Edits to a nanobody against a DprA winged helix protein

The target is a DprA winged helix domain-containing protein from Syntrophus.

Target sequence: MKSVNPDGSVTARARSLLYLLDKPLTPEEISQQLGQPLFHVKNSLHEMVLCRIIDQKGECFVITEHGKEKR

Starting nanobody binder, numbered sequentially along the chain: QVQLVESGGGLVQAGGSLRLSCAASGFTVSDANTAWFRRAPGKEREFVAAILRKGGTIFYTDSVKGRFTISRDHAKNTVSLQMNSLRPEDTAVYYCAAVVLRRGSPDGTLYWGQGTRVTVSA

Co-folded model of the target and the binder:
């Protein structure tokens, strides 16, 4: 499952996830709200951390300024 | 151009160790976010470990914590994954990944290597 395209844009699935991050959320909370398997959510989150779209803060994830530009 | 080439895969018995290496060209590994992912037969690629440019922060997936160590070597321009206490469920093709920034932009491009196969026999 891909979250970030080669041109730096995000996929529709990743965009849906980013819209939830108007506040810090855990992978479990994201999985519940999107109705997606936790495994897929965790992979997407780490891909987006690599691409500087989100940051991990403890158990939660937060959108970065760069990530807000991708929504 | 950016290129990532993995090596170090092979066949090993459970409990054994392997060290994977990812040779990078076209960028400096310490200036990029770098990671290892793996794909088991018939499954999607999953995150294994990352080392970030900023602060050198390291993440591991839960199933490998305490067994795997990601590192980078600036002099050799490589990213490595030391895999200890290997289990049959670690069997996969392991891929090196890097996000390389565009000059003058917060955007980066995600690059993947070809992968190196690791087989852990019972």
């Amino acid at each position: 499952m891909k979250s970030v395209n080669p041109d730096g844009s995000v996929t529709a699935r990743a965009r849906s996830l980013l819209y939830l991050l108007d506040k810090p959320l855990t992978p479990e909370e994201i999985s519940q709200q999107l109705g997606q398997p936790l495994f897929h959510v965790k992979n997407s989150l780490h891909e987006m951390v690599l691409c500087r779209i989100i940051d991990q803060k403890g158990e939660c994830f937060v959108i970065t300024e760069h990530g807000k530009e991708k929504r | 151009q950016v290129q990532l080439v993995e090596s170090g895969g092979g066949l090993v018995q459970a409990g054994g160790s392997l060290r994977l290496s990812c040779a990078a060209s076209g960028f400096t590994v310490s200036d990029a976010n770098t990671a290892w992912f793996r794909r088991a037969p018939g499954k999607e690629r999953e995150f294994v470990a990352a080392i970030l440019r900023k602060g050198g922060t390291i993440f591991y997936t839960d199933s490998v914590k305490g067994r795997f160590t990601i590192s980078r070597d600036h002099a050799k321009n490589t990213v490595s994954l030391q895999m200890n206490s290997l289990r049959p469920e670690d069997t996969a093709v392991y891929y090196c990944a890097a996000v390389v920034l565009r000059r003058g932009s917060p955007d980066g491009t995600l690059y993947w290597g070809q992968g190196t196969r690791v087989t852990v026999s019972a």

All structures and binding effects here come from computation rather than measurement.

Does the binder edit V99R improve or worsen binding? It is predicted to worsen it greatly. V99 in CDR3 rests against target L50 and C51, and the arginine mutant has no reliable pose. A long, charged side chain probably fits this nonpolar patch poorly.

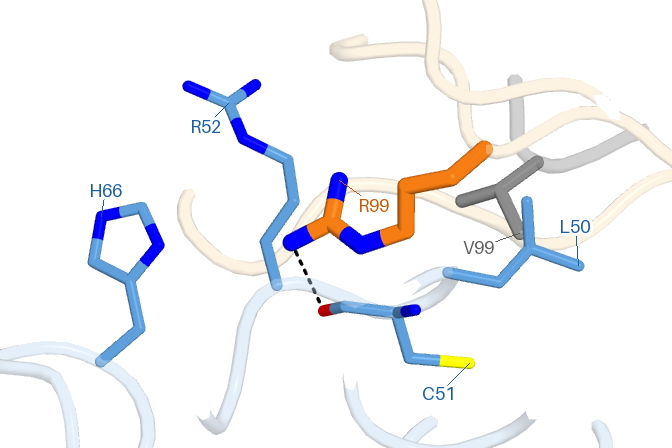
V99R, with the old side chain in gray, the new one in orange, and target L50, C51, R52 and H66 in blue. Only one of the repeated predictions is pictured each time, with dashes for its possible hydrogen bonds; a bond that most other predictions lack is treated as absent in the text.

Is T34L likely to make the binder stickier? No, predicted binding is about unchanged. Threonine and leucine at this CDR1 position both only graze target L50, so the added hydrophobic bulk seems to find little use. T34 stays.

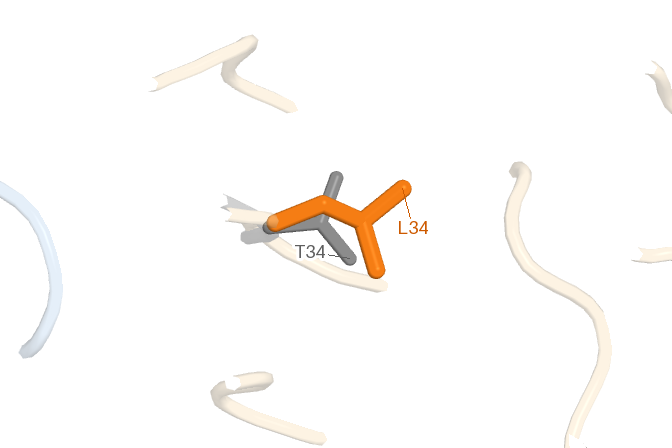
T34L, with no target residue near enough to be drawn.

Is the L110R mutant better, worse or the same as the parent sequence, the best design so far? Better, by prediction. L110 in CDR3 hardly reaches target E47, whereas arginine lies against target M1 and hydrogen-bonds to the backbone of N5. Its reach and polar tip may explain the gain, though contacts also shift elsewhere, with binder F37 meeting target M1 and E47. L110R joins the parent sequence.

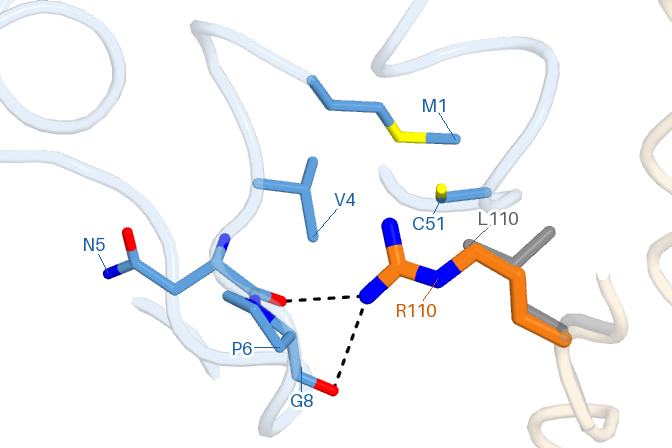
L110R, with the old binder laid onto the new pose, near target M1, V4, N5 and P6.

What verdict would you give N33H? Unfavourable; computed binding drops sharply. N33 in CDR1 hydrogen-bonds to the backbone of target L50, and histidine leaves the binder without a dependable pose. The ring may be unable to stand in for the compact amide.

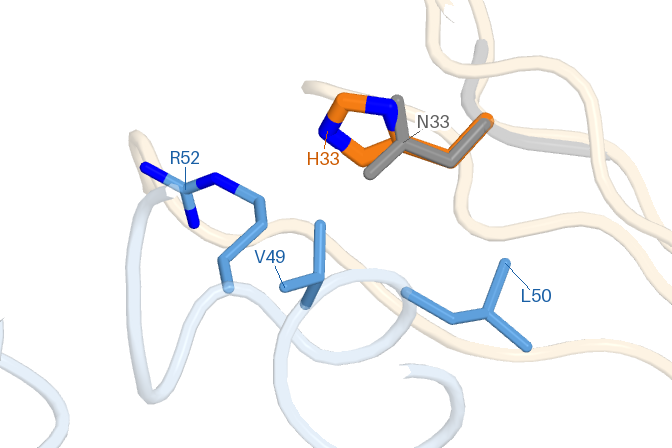
N33H laid onto the parent's pose, beside target V49, L50 and R52.

Does R110K help or harm binding? It harms predicted binding badly. Lysine forms a salt bridge with target E47 but gives up arginine's contacts with target M1 and the N5 backbone, while binder F37 parts from target M1 and E47. Positive charge alone appears insufficient here, and R110 stays.

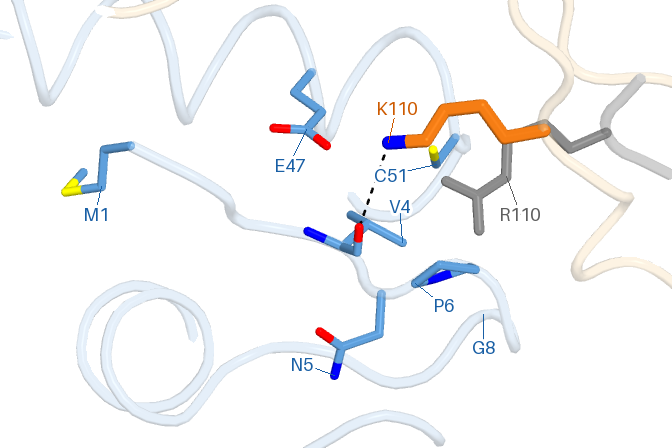
R110K near target M1, N5, E47 and C51.

Does N33D damage binding? It does; modelled binding suffers severely. The hydrogen bond to the backbone of target L50 gives way to a salt bridge with target R15, in a different pose. Aspartate is about the size of asparagine but lacks its hydrogen-bond donor, which suggests that the donor helps hold the original arrangement.

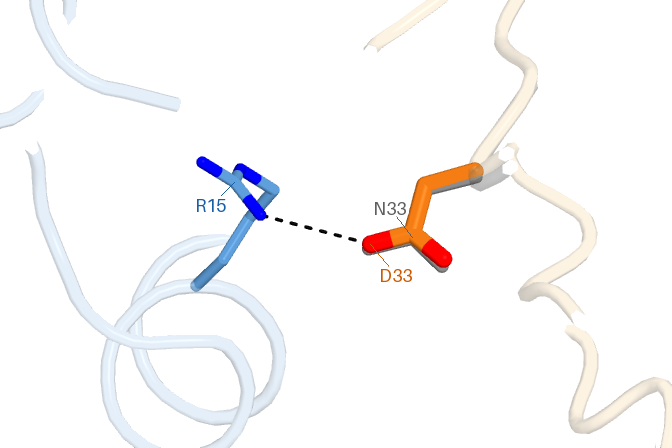
N33D, with the old binder laid onto the new pose, beside target R15.

Can you tell whether F59M improves or worsens binding? It improves it in the prediction. F59 in CDR2 touches target H46, V49 and Q56, and methionine keeps H46 and V49. A flexible nonpolar chain may settle there more easily than a rigid ring, although the contacts alone do not explain the gain. F59M is carried forward with L110R.

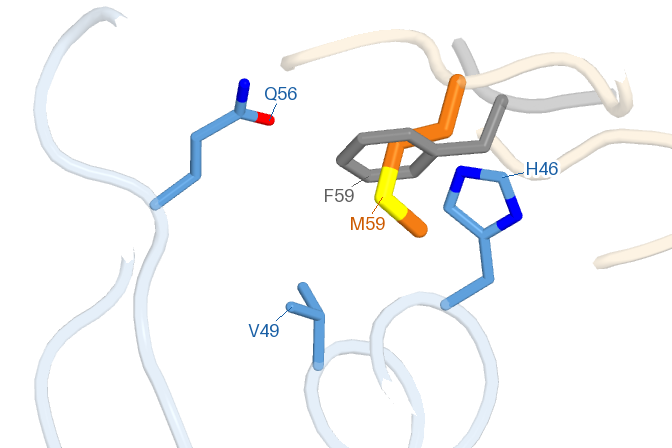
F59M beside target H46, V49 and Q56.

Is N33L likely to make the binder stickier? No, it is expected to be far less sticky. Leucine's side chain cannot make asparagine's hydrogen bond to the backbone of target L50, and no convincing pose emerges. Together with the histidine and aspartate mutants, this points to a need for a small, neutral hydrogen-bond donor.

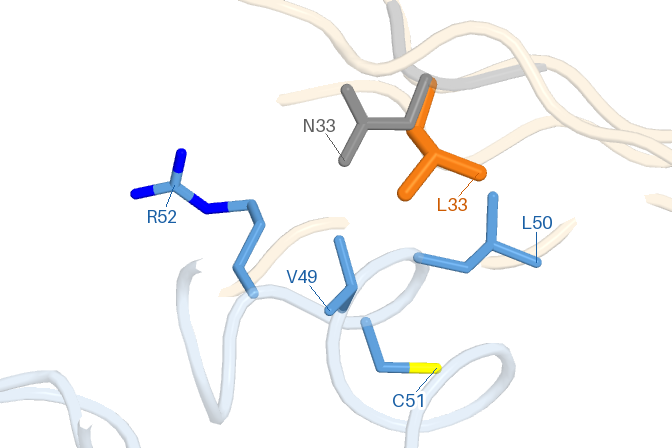
N33L laid onto the parent's pose, near target V49, L50, C51 and R52.

Is the V99H mutant better, worse or the same as the parent sequence? Its computed binding is better. Histidine keeps valine's contacts with target L50 and C51 and also reaches R52, hydrogen-bonding to it through both side chain and backbone. Unlike arginine, a compact, mostly neutral ring seems able to add polar bonds while still fitting the patch. Among other shifts, binder N33 gains a hydrogen bond to the backbone of target V49. V99H is kept.

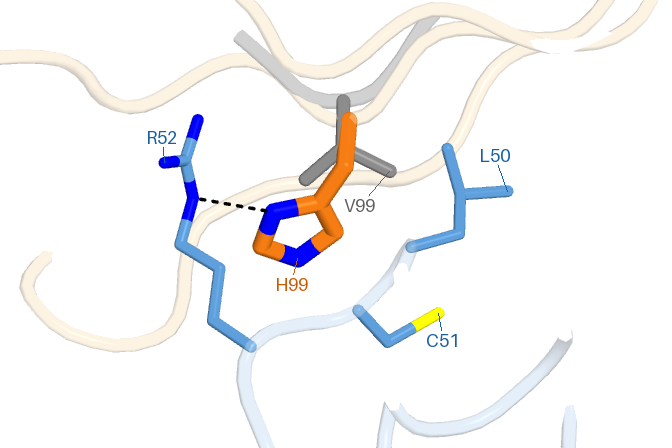
V99H beside target L50, C51 and R52.

What verdict would you give R110L, which restores the starting residue? Neutral; predicted binding is roughly flat. In the current parent sequence, R110 hydrogen-bonds to the backbone of target V4, forms a salt bridge with E47 and touches L50 and C51. Leucine simply sits against target E47 and C51, but binder H99 gains a hydrogen bond to the target L50 backbone, and binder A35 and P106 gain contacts too. These may offset the loss, so arginine's advantage seems to depend on its surroundings. R110 stays.

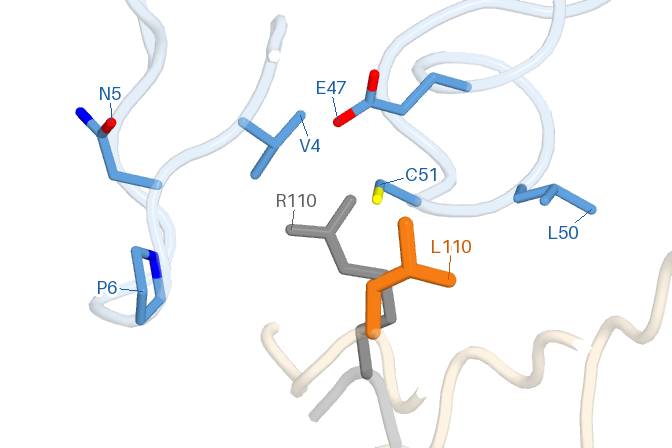
R110L near target V4, E47, L50 and C51.

Put plainly, does K54L help or harm binding? It harms it greatly in the model. K54 in CDR2 only brushes target D55, yet the leucine mutant cannot be placed with confidence. Lost long-range attraction to the aspartate is possible, but so slight a contact does not explain so large a drop.

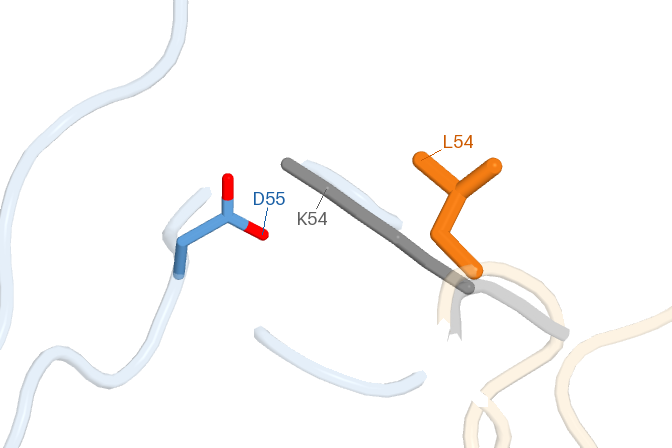
K54L laid onto the parent's pose, near target D55.

Would you judge A32W damaging to binding? Yes, predicted binding suffers heavily. Alanine and tryptophan alike make only marginal contact with target R52, so the contacts offer no explanation. The large ring might disturb CDR1 next to binder N33.

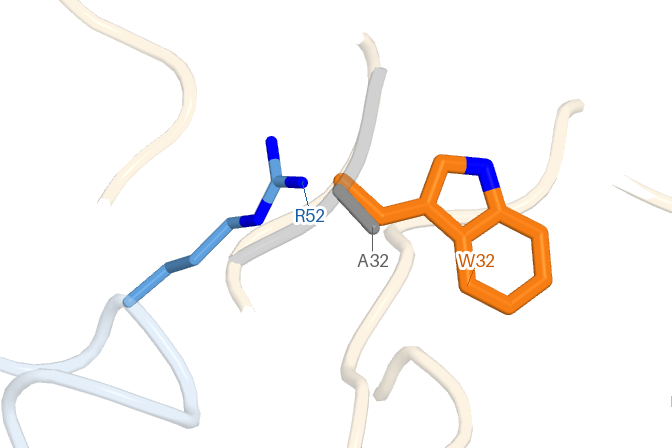
A32W near target R52.

Does R53L improve or worsen binding? Neither; the prediction looks neutral. Either residue at this CDR2 position only skims target R52. Binder K54 gains a salt bridge with target D55 while binder M59 loses touch with target F61, changes that may cancel. R53 stays.

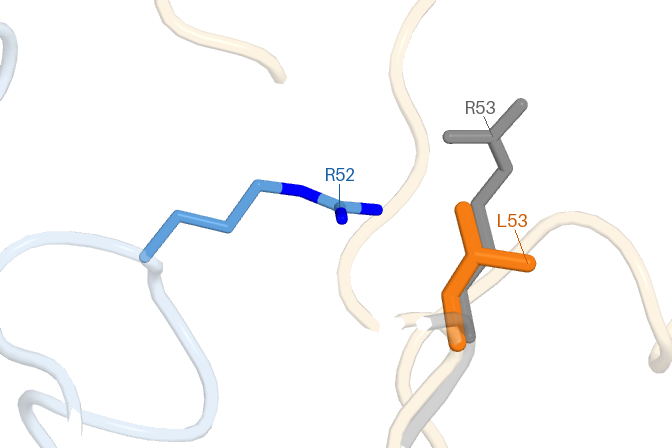
R53L near target R52.

Is M59N likely to make the binder stickier? No, binding is expected to stay about the same. M59 now lies against target H46, V49, Q56 and F61. Asparagine keeps the H46 contact and hydrogen-bonds to Q56, which may make up for the lost nonpolar packing. The parent sequence keeps methionine.

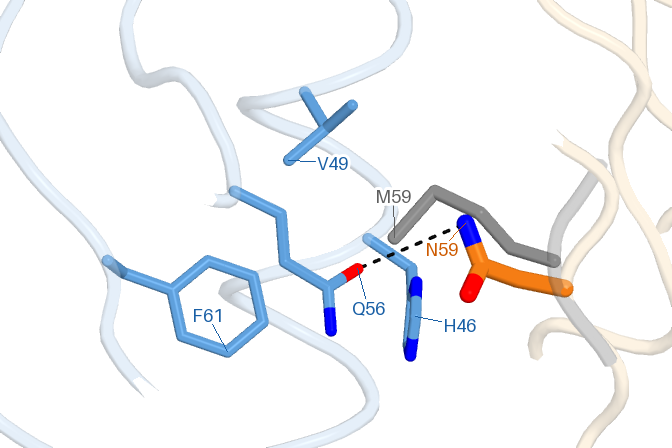
M59N beside target H46, V49, Q56 and F61.

Is the R110I mutant better, worse or the same as the parent sequence? Worse, by prediction. Isoleucine touches target E47 and C51 but loses arginine's salt bridge to E47 and hydrogen bond to the target V4 backbone. Leucine gives up the same bonds at no clear cost, so the difference may lie in isoleucine's branching near the backbone, or in the extra hydrogen bond from binder H99 that appears with leucine but not here.

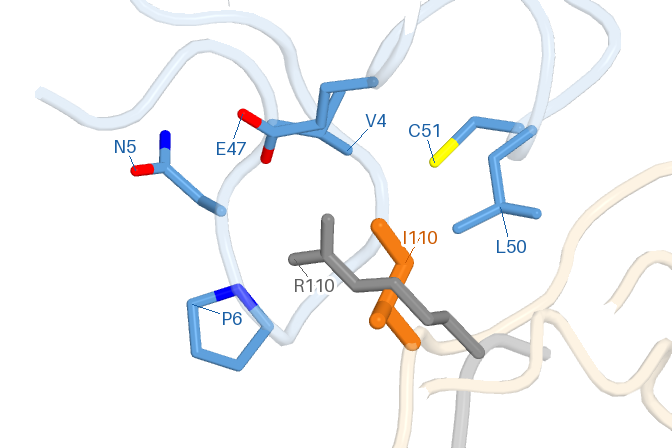
R110I near target V4, E47, L50 and C51.

What verdict would you give L101H? Unfavourable; computed binding falls steeply. Both residues at this CDR3 position lean on target R52, while elsewhere binder M59 loses target Q56 and F61 and some other contacts form. Leucine may better suit the hydrocarbon stretch of the target arginine, but the contacts do not clearly account for the size of the loss.

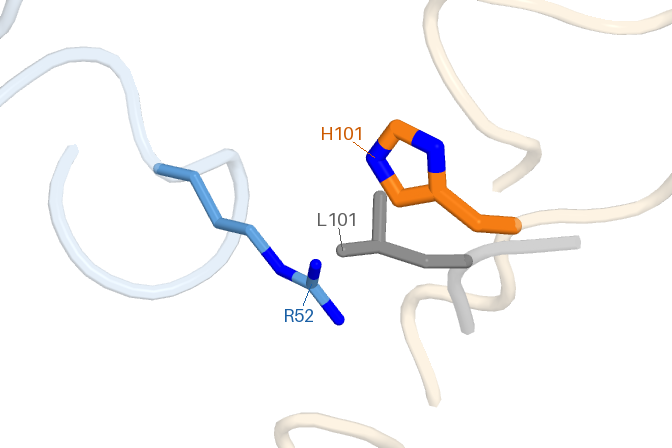
L101H beside target R52.

The best design overall is F59M/V99H/L110R, which has a confidently modelled interface and is predicted to bind far better than the start.

Final sequence: QVQLVESGGGLVQAGGSLRLSCAASGFTVSDANTAWFRRAPGKEREFVAAILRKGGTIMYTDSVKGRFTISRDHAKNTVSLQMNSLRPEDTAVYYCAAHVLRRGSPDGTRYWGQGTRVTVSA

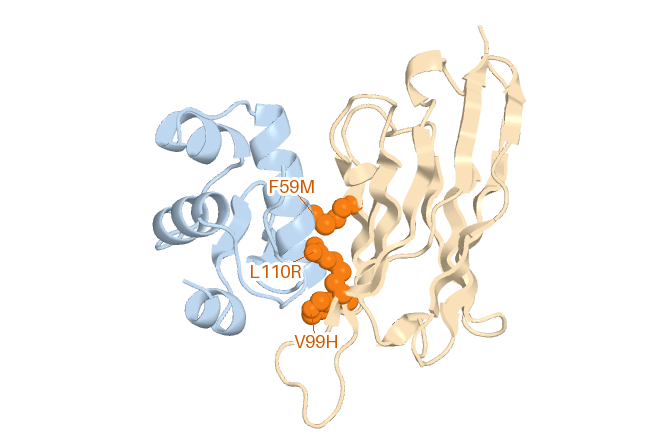
The final complex, with the target in pale blue, the binder in pale orange, and the F59M/V99H/L110R side chains as orange spheres.

The predictions favour a binder that surrounds target V49, L50, C51 and R52 with close packing and well-placed hydrogen bonds. On the binder, that means asparagine at 33 to bond to the target backbone, histidine at 99 to cover the nonpolar patch and bond to target R52, and leucine at 101 alongside that arginine. At 59, facing target H46 and Q56, methionine outdoes phenylalanine, and asparagine does about as well as methionine. At 110, arginine reaches the target's N-terminal backbone and E47, although leucine matches it once M59 and H99 are present.

Other modelled contacts are untested by any edit: binder F37, F47 and L52 meet target L50, H46 and V49 respectively, binder E44 bonds to the target M1 backbone, and binder D62 and D107 form salt bridges with target K42 and K70.

The predictions argue against histidine, aspartate or leucine at binder position 33, arginine at 99, histidine at 101, and lysine or isoleucine at 110. They also call for care at the binder's fringe, where positions 34 and 53 accept leucine, but tryptophan at 32 and leucine at 54 are costly even though the original residues scarcely meet the target.